User: The target is the SMI1/KNR4 family protein SUKH-1 from Micromonosporaceae.

Target sequence: MEIAGRIAEWLSTGPHLFGEPGLSEAELRRAEETFGLAFPPLLREVLALVHPMPRQITPQPGIYQAPSQVPDWRLRDVERTQTLIGIPPDGVLYDVEENDFWWNAWGPRPETIPERLTVATRELARVPGLIPLFGHLRVAASDDSPVFSLIQTRVSLYAVTLADLGDDETRRAAVQSATWPVGTVPFWSELCAYANHRDTGSPLGRLGSGGF

Starting minibinder: VDPDADPDSMDLDERLDYLIELLEIVYKKQGQEMSEEKKKLVRKEMKKAEPSHLKFFIKVQQKYAKQ

Co-folded model of the target and the binder:
Amino acid sequence: MEIAGRIAEWLSTGPHLFGEPGLSEAELRRAEETFGLAFPPLLREVLALVHPMPRQITPQPGIYQAPSQVPDWRLRDVERTQTLIGIPPDGVLYDVEENDFWWNAWGPRPETIPERLTVATRELARVPGLIPLFGHLRVAASDDSPVFSLIQTRVSLYAVTLADLGDDETRRAAVQSATWPVGTVPFWSELCAYANHRDTGSPLGRLGSGGF
Amino acid sequence: VDPDADPDSMDLDERLDYLIELLEIVYKKQGQEMSEEKKKLVRKEMKKAEPSHLKFFIKVQQKYAKQ
């Protein structure tokens, strides 16, 4: 309750977001059904307290807080929210095609781009979906999930867990002292480790090749 | 603005101009207007972005502009 309240305040009092009234239980269930996702329990509590939406007039410009980068869980624009949910796997596929990204666990890299995209699409269909918070921030369907910041295959750790959101000092300290890989979200936690260790000689930097 | 234009046919300044035009459409669909200050910020930040990220971001905004 206190943690959820802090996160709700953080989501609704920034320069780019405002808080609509929280979602009802019926609205939460309908969003989960519509998008085939499960909100982590803490995020579900937060969304019941406040529904963050983009401000119409922002006091500070910010490309990453544009209206199109904030999910509408009241289903007033299902297609936009579906696009937001799809951005992380689409970014990985983009890097398979354009930046020579390959994940070693997918098996040998095919010789042609169409074959690579076929394999990668099939493999990405089997990983957990990520739930958009806003901008580039995403979580999996567990309170234990890291909060990832994803730009294509460049994945950084924003927070070790959801519970650190809205407490910037604790969040930064936890990230600084984290042991890699952070979290156990299939594919995404290891991709984050790869992205932060490529070109370092670490075994984590050898989980894949290429990327953004 | 053609939401199907190919960013591979554009140089950097053309991509940035195009991105801003797309964003204006996306903002307007959601009842907002891009200020000239915001346009300058977008141009400044995306000029520093890696080329593949700028192209990916354009493709995302093309999808939104069509919705």
């Amino acid at each position: 309750m206190e943690i959820a309240g802090r996160i709700a305040e953080w989501l609704s009092t920034g320069p780019h977001l405002f808080g609509e009234p929280g979602l009802s239980e019926a609205e939460l269930r309908r969003a989960e059904e519509t998008f085939g996702l499960a909100f982590p329990p803490l995020l579900r509590e937060v969304l019941a307290l406040v529904h963050p939406m983009p401000r119409q007039i922002t006091p500070q410009p910010g490309i990453y807080q544009a209206p199109s980068q904030v999910p509408d869980w009241r289903l007033r624009d299902v297609e936009r929210t579906q696009t937001l949910i799809g951005i992380p796997p689409d970014g990985v596929l983009y890097d398979v095609e354009e930046n020579d990204f390959w994940w070693n666990a997918w098996g040998p890299r095919p010789e042609t781009i169409p074959e690579r995209l076929t394999v990668a699409t099939r493999e990405l269909a089997r990983v957990p979906g990520l739930i958009p918070l806003f901008g580039h921030l995403r979580v999996a369907a567990s309170d234990d999930s890291p909060v990832f910041s994803l730009i294509q295959t460049r994945v950084s750790l924003y927070a070790v867990t959801l519970a650190d959101l809205g407490d910037d000092e604790t969040r930064r300290a936890a990230v600084q002292s984290a042991t890699w890989p952070v979290g156990t979200v299939p594919f995404w936690s290891e991709l984050c480790a790869y992205a932060n260790h490529r070109d370092t000689g670490s075994p984590l930097g050898r989980l894949g090749s290429g990327g953004f | 603005v053609d939401p199907d234009a190919d960013p591979d046919s554009m140089d950097l300044d053309e991509r940035l101009d195009y991105l801003i035009e797309l964003l204006e459409i996306v903002y307007k669909k959601q009842g907002q207007e891009m200020s000239e200050e915001k346009k300058k910020l977008v141009r400044k930040e995306m000029k520093k972005a890696e080329p593949s990220h700028l192209k990916f971001f354009i493709k995302v905004q093309q999808k939104y502009a069509k919705q």

All structures and binding effects here come from computation, not from measurement.

Does p.Gln30Arg hurt or help the binder's predicted binding?

Model: It hurts badly. Gln30, in the binder's first helix, rests against target Pro67, whereas the arginine variant has no reliable binding pose. A longer, positively charged side chain may be hard to accommodate beside that proline. The starting design remains the running best.

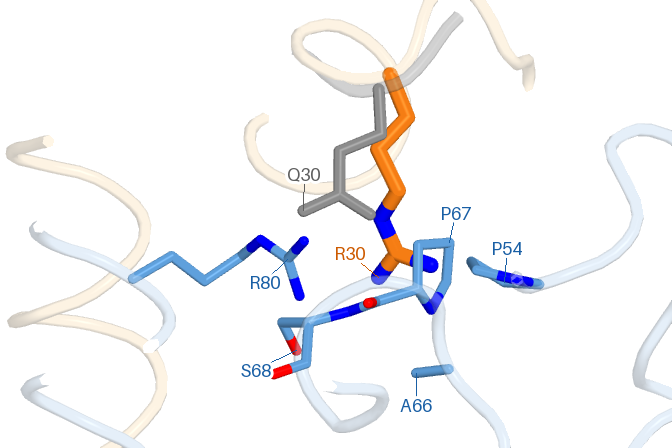
The p.Gln30Arg swap near target Ala66, Pro67 and Ser68, with the old side chain gray, the new one orange and target residues blue. These views use one predicted model apiece and draw its polar contacts as dashes; only those that persist from model to model count as bonds in the text.

User: How does p.Leu41Phe fare against the running best?

Model: About equally, in the predictions. Leu41, in the binder's second helix, lies against target Pro61, while phenylalanine finds no lasting partner. Binder Gln30 also loses its contact with target Pro67, and binder Tyr64 its hydrogen bond to the backbone of target Ser68. The contacts don't explain why these losses cost so little. Leucine stays.

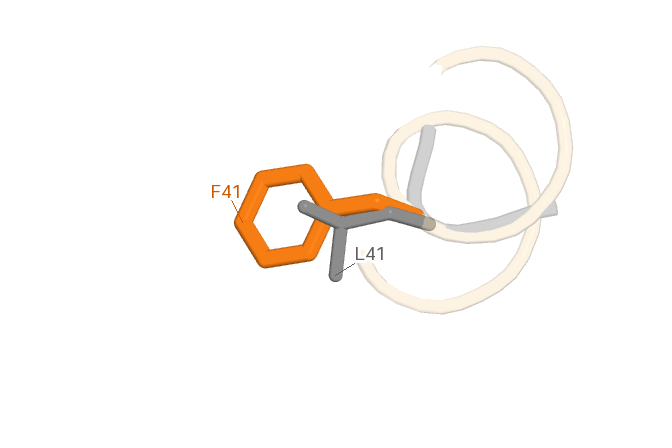
The p.Leu41Phe swap, with no target residue near enough to draw.

User: Is p.Gln32Lys with p.Ser52Lys a gain-of-affinity pair?

Model: No, predicted affinity falls sharply. Binder Gln32, in the loop after the first helix, hydrogen-bonds to the backbone of target Arg55 and touches Gln56 and Pro67. Binder Ser52, in the third helix, hydrogen-bonds to target Asn99 and meets Phe212. With two lysines, no dependable pose emerges. Either long, charged side chain could be responsible, and neither is kept.

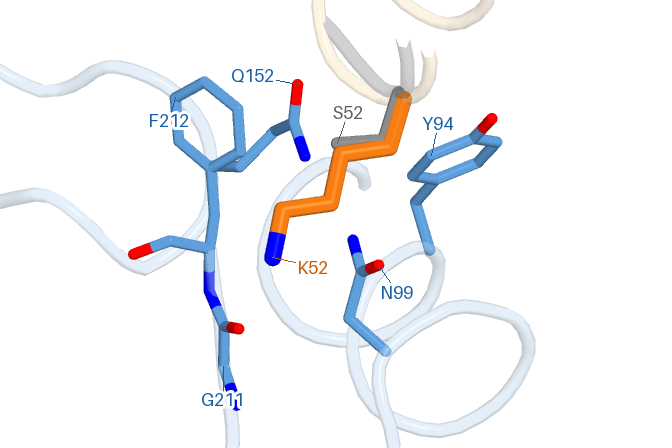
The p.Ser52Lys swap near target Tyr94, Asn99 and Phe212.

User: With p.Phe56Leu, would the binder hold on more firmly?

Model: No, it is predicted to hold far less firmly. Phe56, in the binder's third helix, nestles among target Ile87, Asp90, Gly91, Tyr94 and Gln152, and the leucine variant cannot be placed with confidence. Leucine is also hydrophobic, so the site probably needs the size and flat face of the ring. Phe56 stays.

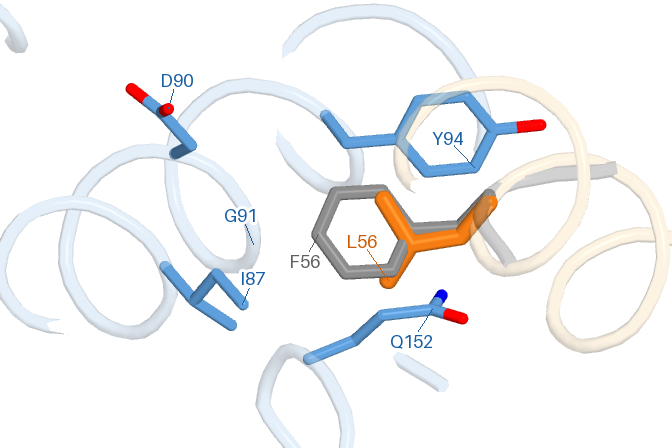
The p.Phe56Leu swap among target Ile87, Asp90, Gly91, Tyr94 and Gln152.

User: How does a variant with p.Tyr27Val, p.Glu50Ser and p.Lys55Glu bind compared with the running best?

Model: Much more weakly, the predictions say. In the running best, first-helix Tyr27 covers target Ala66 and Pro67, loop residue Glu50 forms a salt bridge with target Arg154 and touches Phe212, and third-helix Lys55 grazes target Tyr94. The variant has no convincing pose. Losing a ring, removing a charge and reversing another could each matter, but this round cannot separate them. All three are dropped.

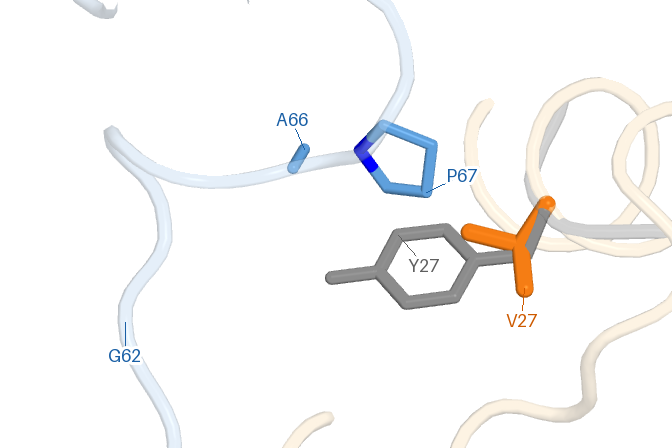
The p.Tyr27Val swap near target Gly62, Ala66 and Pro67.

User: Do p.Gln32Leu, p.Phe57Lys and p.Tyr64Phe together hurt or help?

Model: They help predicted binding, and all three enter the running best. At binder position 64, in the third helix, phenylalanine gives up tyrosine's hydrogen bond but still touches target Ser68, Arg80 and Thr83, and adds Leu84 and Ile87. Without the hydroxyl, the ring may settle better against those hydrophobic residues.

Binder Leu32 retains only the contact with target Gln56. Position 57, also in the third helix, trades phenylalanine's packing against target Ile63 for lysine's faint brush with His136. Elsewhere, binder Val26 reaches target Ser68, and the backbone of binder Ser52 hydrogen-bonds to target Tyr94. The gain belongs to the set as a whole.

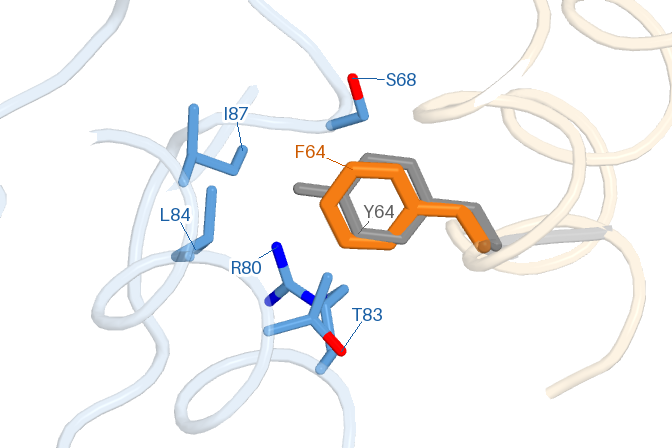
The p.Tyr64Phe swap among target Ser68, Arg80, Thr83, Leu84 and Ile87.

User: How does the combination of p.Gly31Gln, p.Lys55Met and p.Phe64Met fare?

Model: It is predicted to fare far worse than the running best. Binder Gly31, in a loop, only skims target Gln56, and binder Lys55 lightly touches target Tyr94 and Glu98. Binder Phe64 is much more engaged, around target Leu84 and Ile87. The variant yields no trustworthy pose. Flexible methionine might replace the ring poorly, but any of the three could be at fault, and none is kept.

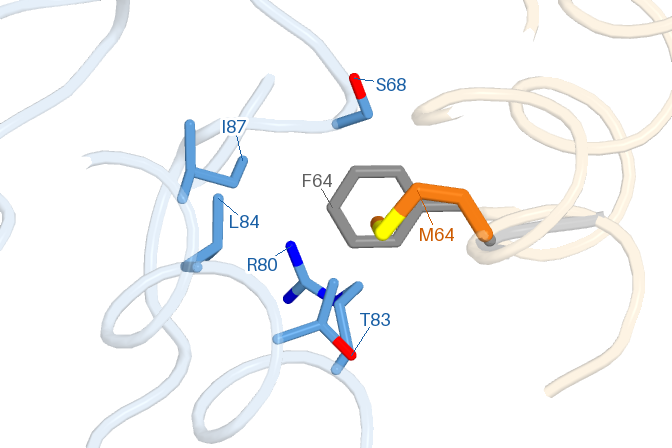
The p.Phe64Met swap near target Thr83, Leu84 and Ile87.

User: Does p.Leu32Gln with p.Glu37Arg raise affinity?

Model: No, the pair greatly reduces predicted affinity. Binder Gln32 recovers its hydrogen bond to the backbone of target Arg55, in place of leucine's packing against Gln56. In the binder's second helix, Glu37 rests on target Pro59, whereas arginine makes no lasting contact. A restored hydrogen bond is thus no guarantee of improvement, though the charge reversal could account for the loss. Leu32 and Glu37 stay.

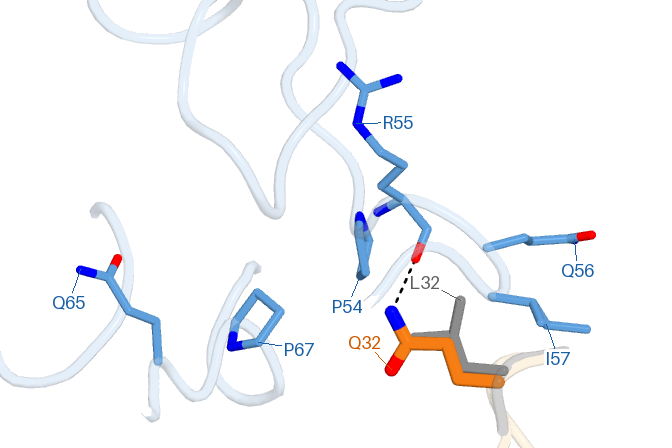
The p.Leu32Gln swap near target Arg55, Gln56 and Pro67.

User: Would p.Phe64Thr with p.Gln67Met give a firmer hold?

Model: No, the expected hold is much weaker. Binder Phe64 fills the patch around target Leu84 and Ile87, and Gln67, the binder's last residue, touches target Glu79 and hydrogen-bonds to Thr83. The variant's placement is uncertain. Threonine is probably too small to replace the ring, and methionine lacks glutamine's hydrogen-bonding amide, so either could contribute. Both are discarded.

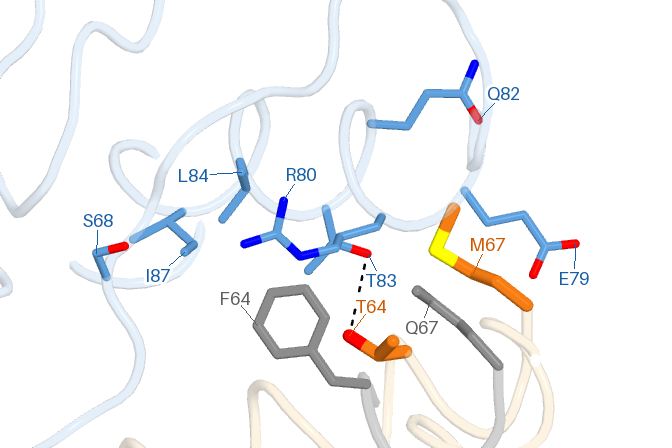
The p.Phe64Thr and p.Gln67Met swaps near target Glu79, Thr83, Leu84 and Ile87.

User: How does p.Phe64Tyr alone bind compared with the running best?

Model: Far more weakly, by prediction. Binder Phe64's contacts with target Ser68, Arg80, Thr83, Leu84 and Ile87 give way to no reliable pose. Only a hydroxyl is added, which suggests that a polar tip suits this partly hydrophobic site poorly. The starting design does accommodate tyrosine, so the penalty may depend on the swaps at 32 and 57. Phenylalanine matters in this setting, and stays.

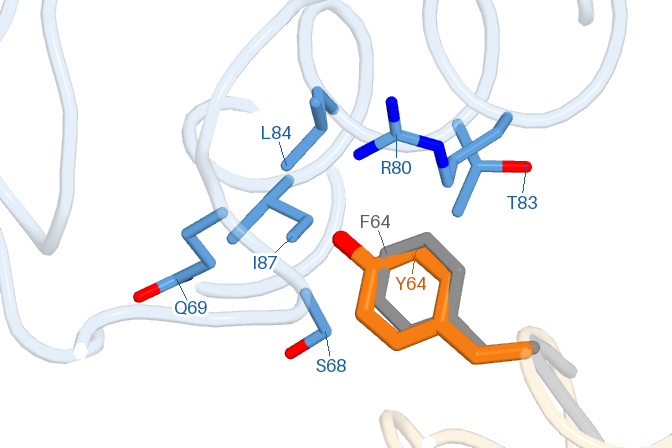
The p.Phe64Tyr swap near target Ser68, Gln69, Leu84 and Ile87.

User: Does p.Gly31Gln by itself hurt or help?

Model: It hurts predicted binding severely. Binder Gly31 hardly meets target Gln56, yet the glutamine variant has no dependable pose, so contacts explain little. Glycine can adopt backbone angles that strain other residues, and the loop may need that freedom. This swap could also account for the earlier loss with methionines at 55 and 64, leaving those two unjudged. Glycine stays.

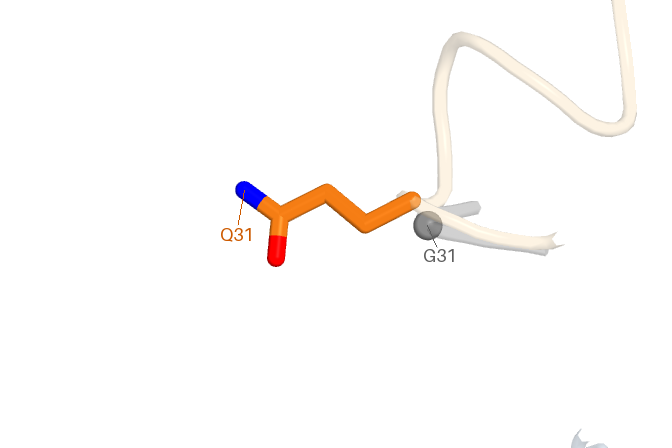
The p.Gly31Gln swap, with no target residue within drawing range.

User: How does p.Glu50Ile with p.Ser52Leu fare?

Model: Much worse than the running best, according to the predictions. Binder Glu50 now lies against target Phe212, while binder Ser52 hydrogen-bonds to target Asn99 and, through its backbone, to Tyr94. The variant finds no convincing pose. Leucine cannot copy serine's side-chain bond and may crowd the site, but isoleucine could share the blame. Neither is kept.

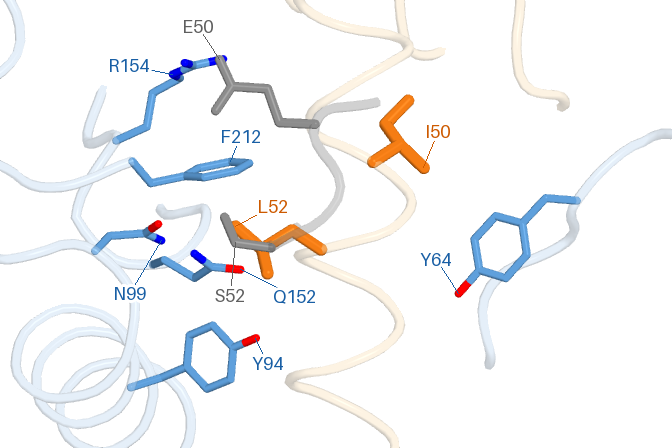
The p.Ser52Leu and p.Glu50Ile swaps near target Tyr94, Asn99, Arg154 and Phe212.

User: Is p.Met46Trp a gain-of-affinity swap?

Model: Yes, predicted affinity improves, and Trp46 joins the running best. Met46, in the binder's second helix, has no stable target contact at this stage, and tryptophan only brushes target Tyr64. Elsewhere, binder Leu41 gains contact with target Pro59, binder Gln61 hydrogen-bonds to target Ser68, and binder Gln67 bonds to the backbone of target Arg80. Binder His53 loses its bond to target Gln152. The large ring may act indirectly, adjusting how the helices sit.

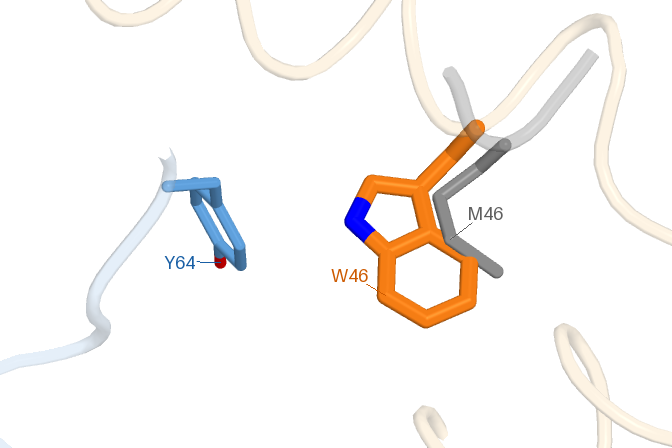
The p.Met46Trp swap beside target Tyr64.

User: Would the binder hold more firmly with p.Pro3Leu?

Model: No, far less firmly, as modelled. Pro3, in the binder's opening loop, has no consistent contact with the target, yet the leucine variant cannot be confidently placed. The interface offers no explanation, though proline's rigidity might help organize the binder itself. Pro3 stays.

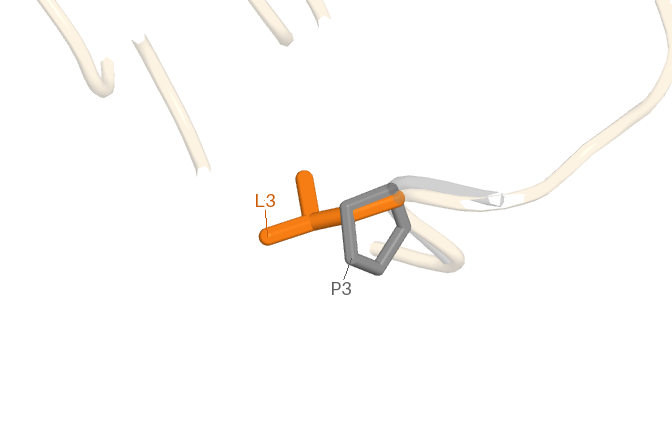
The p.Pro3Leu swap, with no target residue close enough to show.

User: How does p.Lys38Gln with p.Lys44Glu bind compared with the running best?

Model: More tightly, in the predictions, so both are carried forward. Both lie in the binder's second helix. Lys38 touches target Ile57 and Tyr64, whereas glutamine rests on Pro59. Position 44 has no regular target contact before or after. Binder Leu41 regains target Pro61, and binder Ser52 and Lys55 settle against target Tyr94, while binder Gln61 loses its bond to Ser68. A less positive helix may sit better along this target loop, but neither swap can be credited alone.

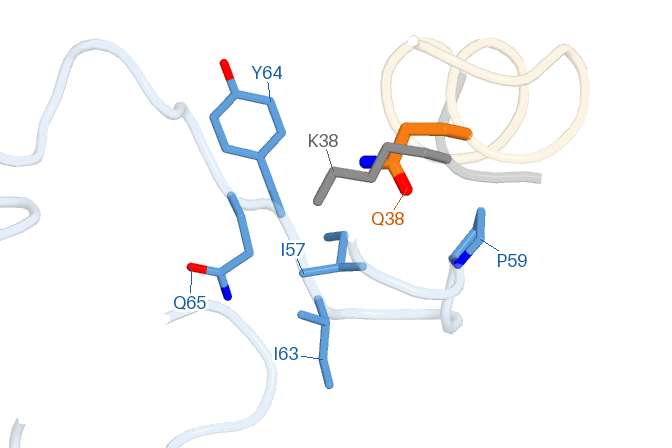
The p.Lys38Gln swap near target Ile57, Pro59 and Tyr64.

User: Do p.Glu33Lys and p.Ser52Tyr together hurt or help?

Model: They hurt predicted binding greatly. Binder loop residue Glu33 hydrogen-bonds through its backbone to target Gln56, and binder Ser52 fits against target Tyr94 while bonding to it and to Asn99. No reliable pose remains. Lysine could in principle keep a backbone bond, so tyrosine's bulk is a plausible cause, though the charge reversal cannot be excluded. Neither is kept.

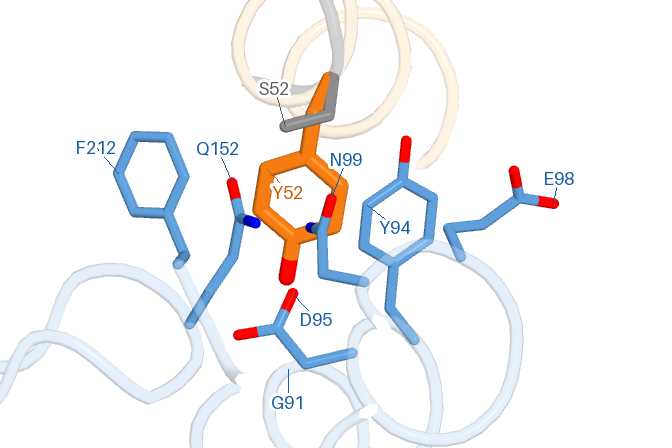
The p.Ser52Tyr swap near target Tyr94, Glu98, Asn99 and Phe212.

User: Which design is best overall?

Model: The one carrying p.Gln32Leu, p.Lys38Gln, p.Lys44Glu, p.Met46Trp, p.Phe57Lys and p.Tyr64Phe. It is predicted to bind far better than the starting design, with a confidently modelled interface.

Final sequence: VDPDADPDSMDLDERLDYLIELLEIVYKKQGLEMSEEQKKLVREEWKKAEPSHLKFKIKVQQKFAKQ

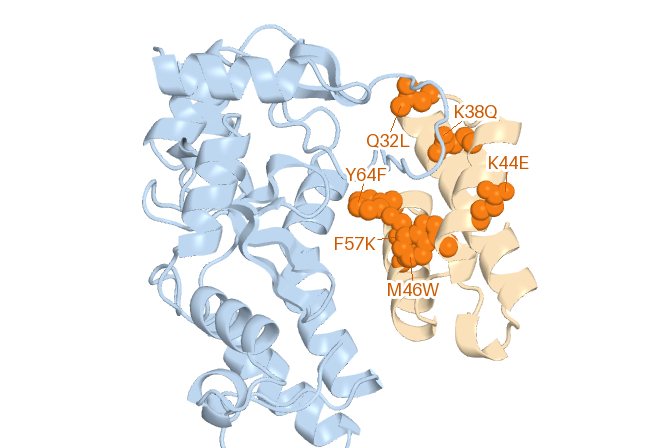
The whole final complex, with the target pale blue, the binder pale orange and side chains that differ from the start as orange spheres.

User: What does this target want from a binder?

Model: The predictions favor two phenylalanines on the binder's third helix: Phe56 between target Ile87, Gly91 and Tyr94, and Phe64 against target Leu84 and Ile87. Leucine at 56 and tyrosine at 64 are each costly alone.

Polar contacts surround these rings. Binder Glu50, Lys55 and Lys63 form salt bridges with target Arg154, Glu98 and Asp90, respectively, while binder Ser52 and Gln67 hydrogen-bond to target Asn99 and Thr83. Small, polar serine looks safest at 52, although every larger replacement comes with another swap.

Along the target's proline-rich loop, the predictions favor binder Tyr27, Gln30 and Leu32 around Pro67, and binder Glu37, Gln38 and Leu41 around Pro59. Every variant placing a new lysine or arginine at binder position 30, 32, 33 or 37 fares much worse, though only Arg30 is tried alone. Finally, the predictions favor Trp46 and discourage replacing Gly31 or Pro3, even though these binder residues make little or no contact with the target.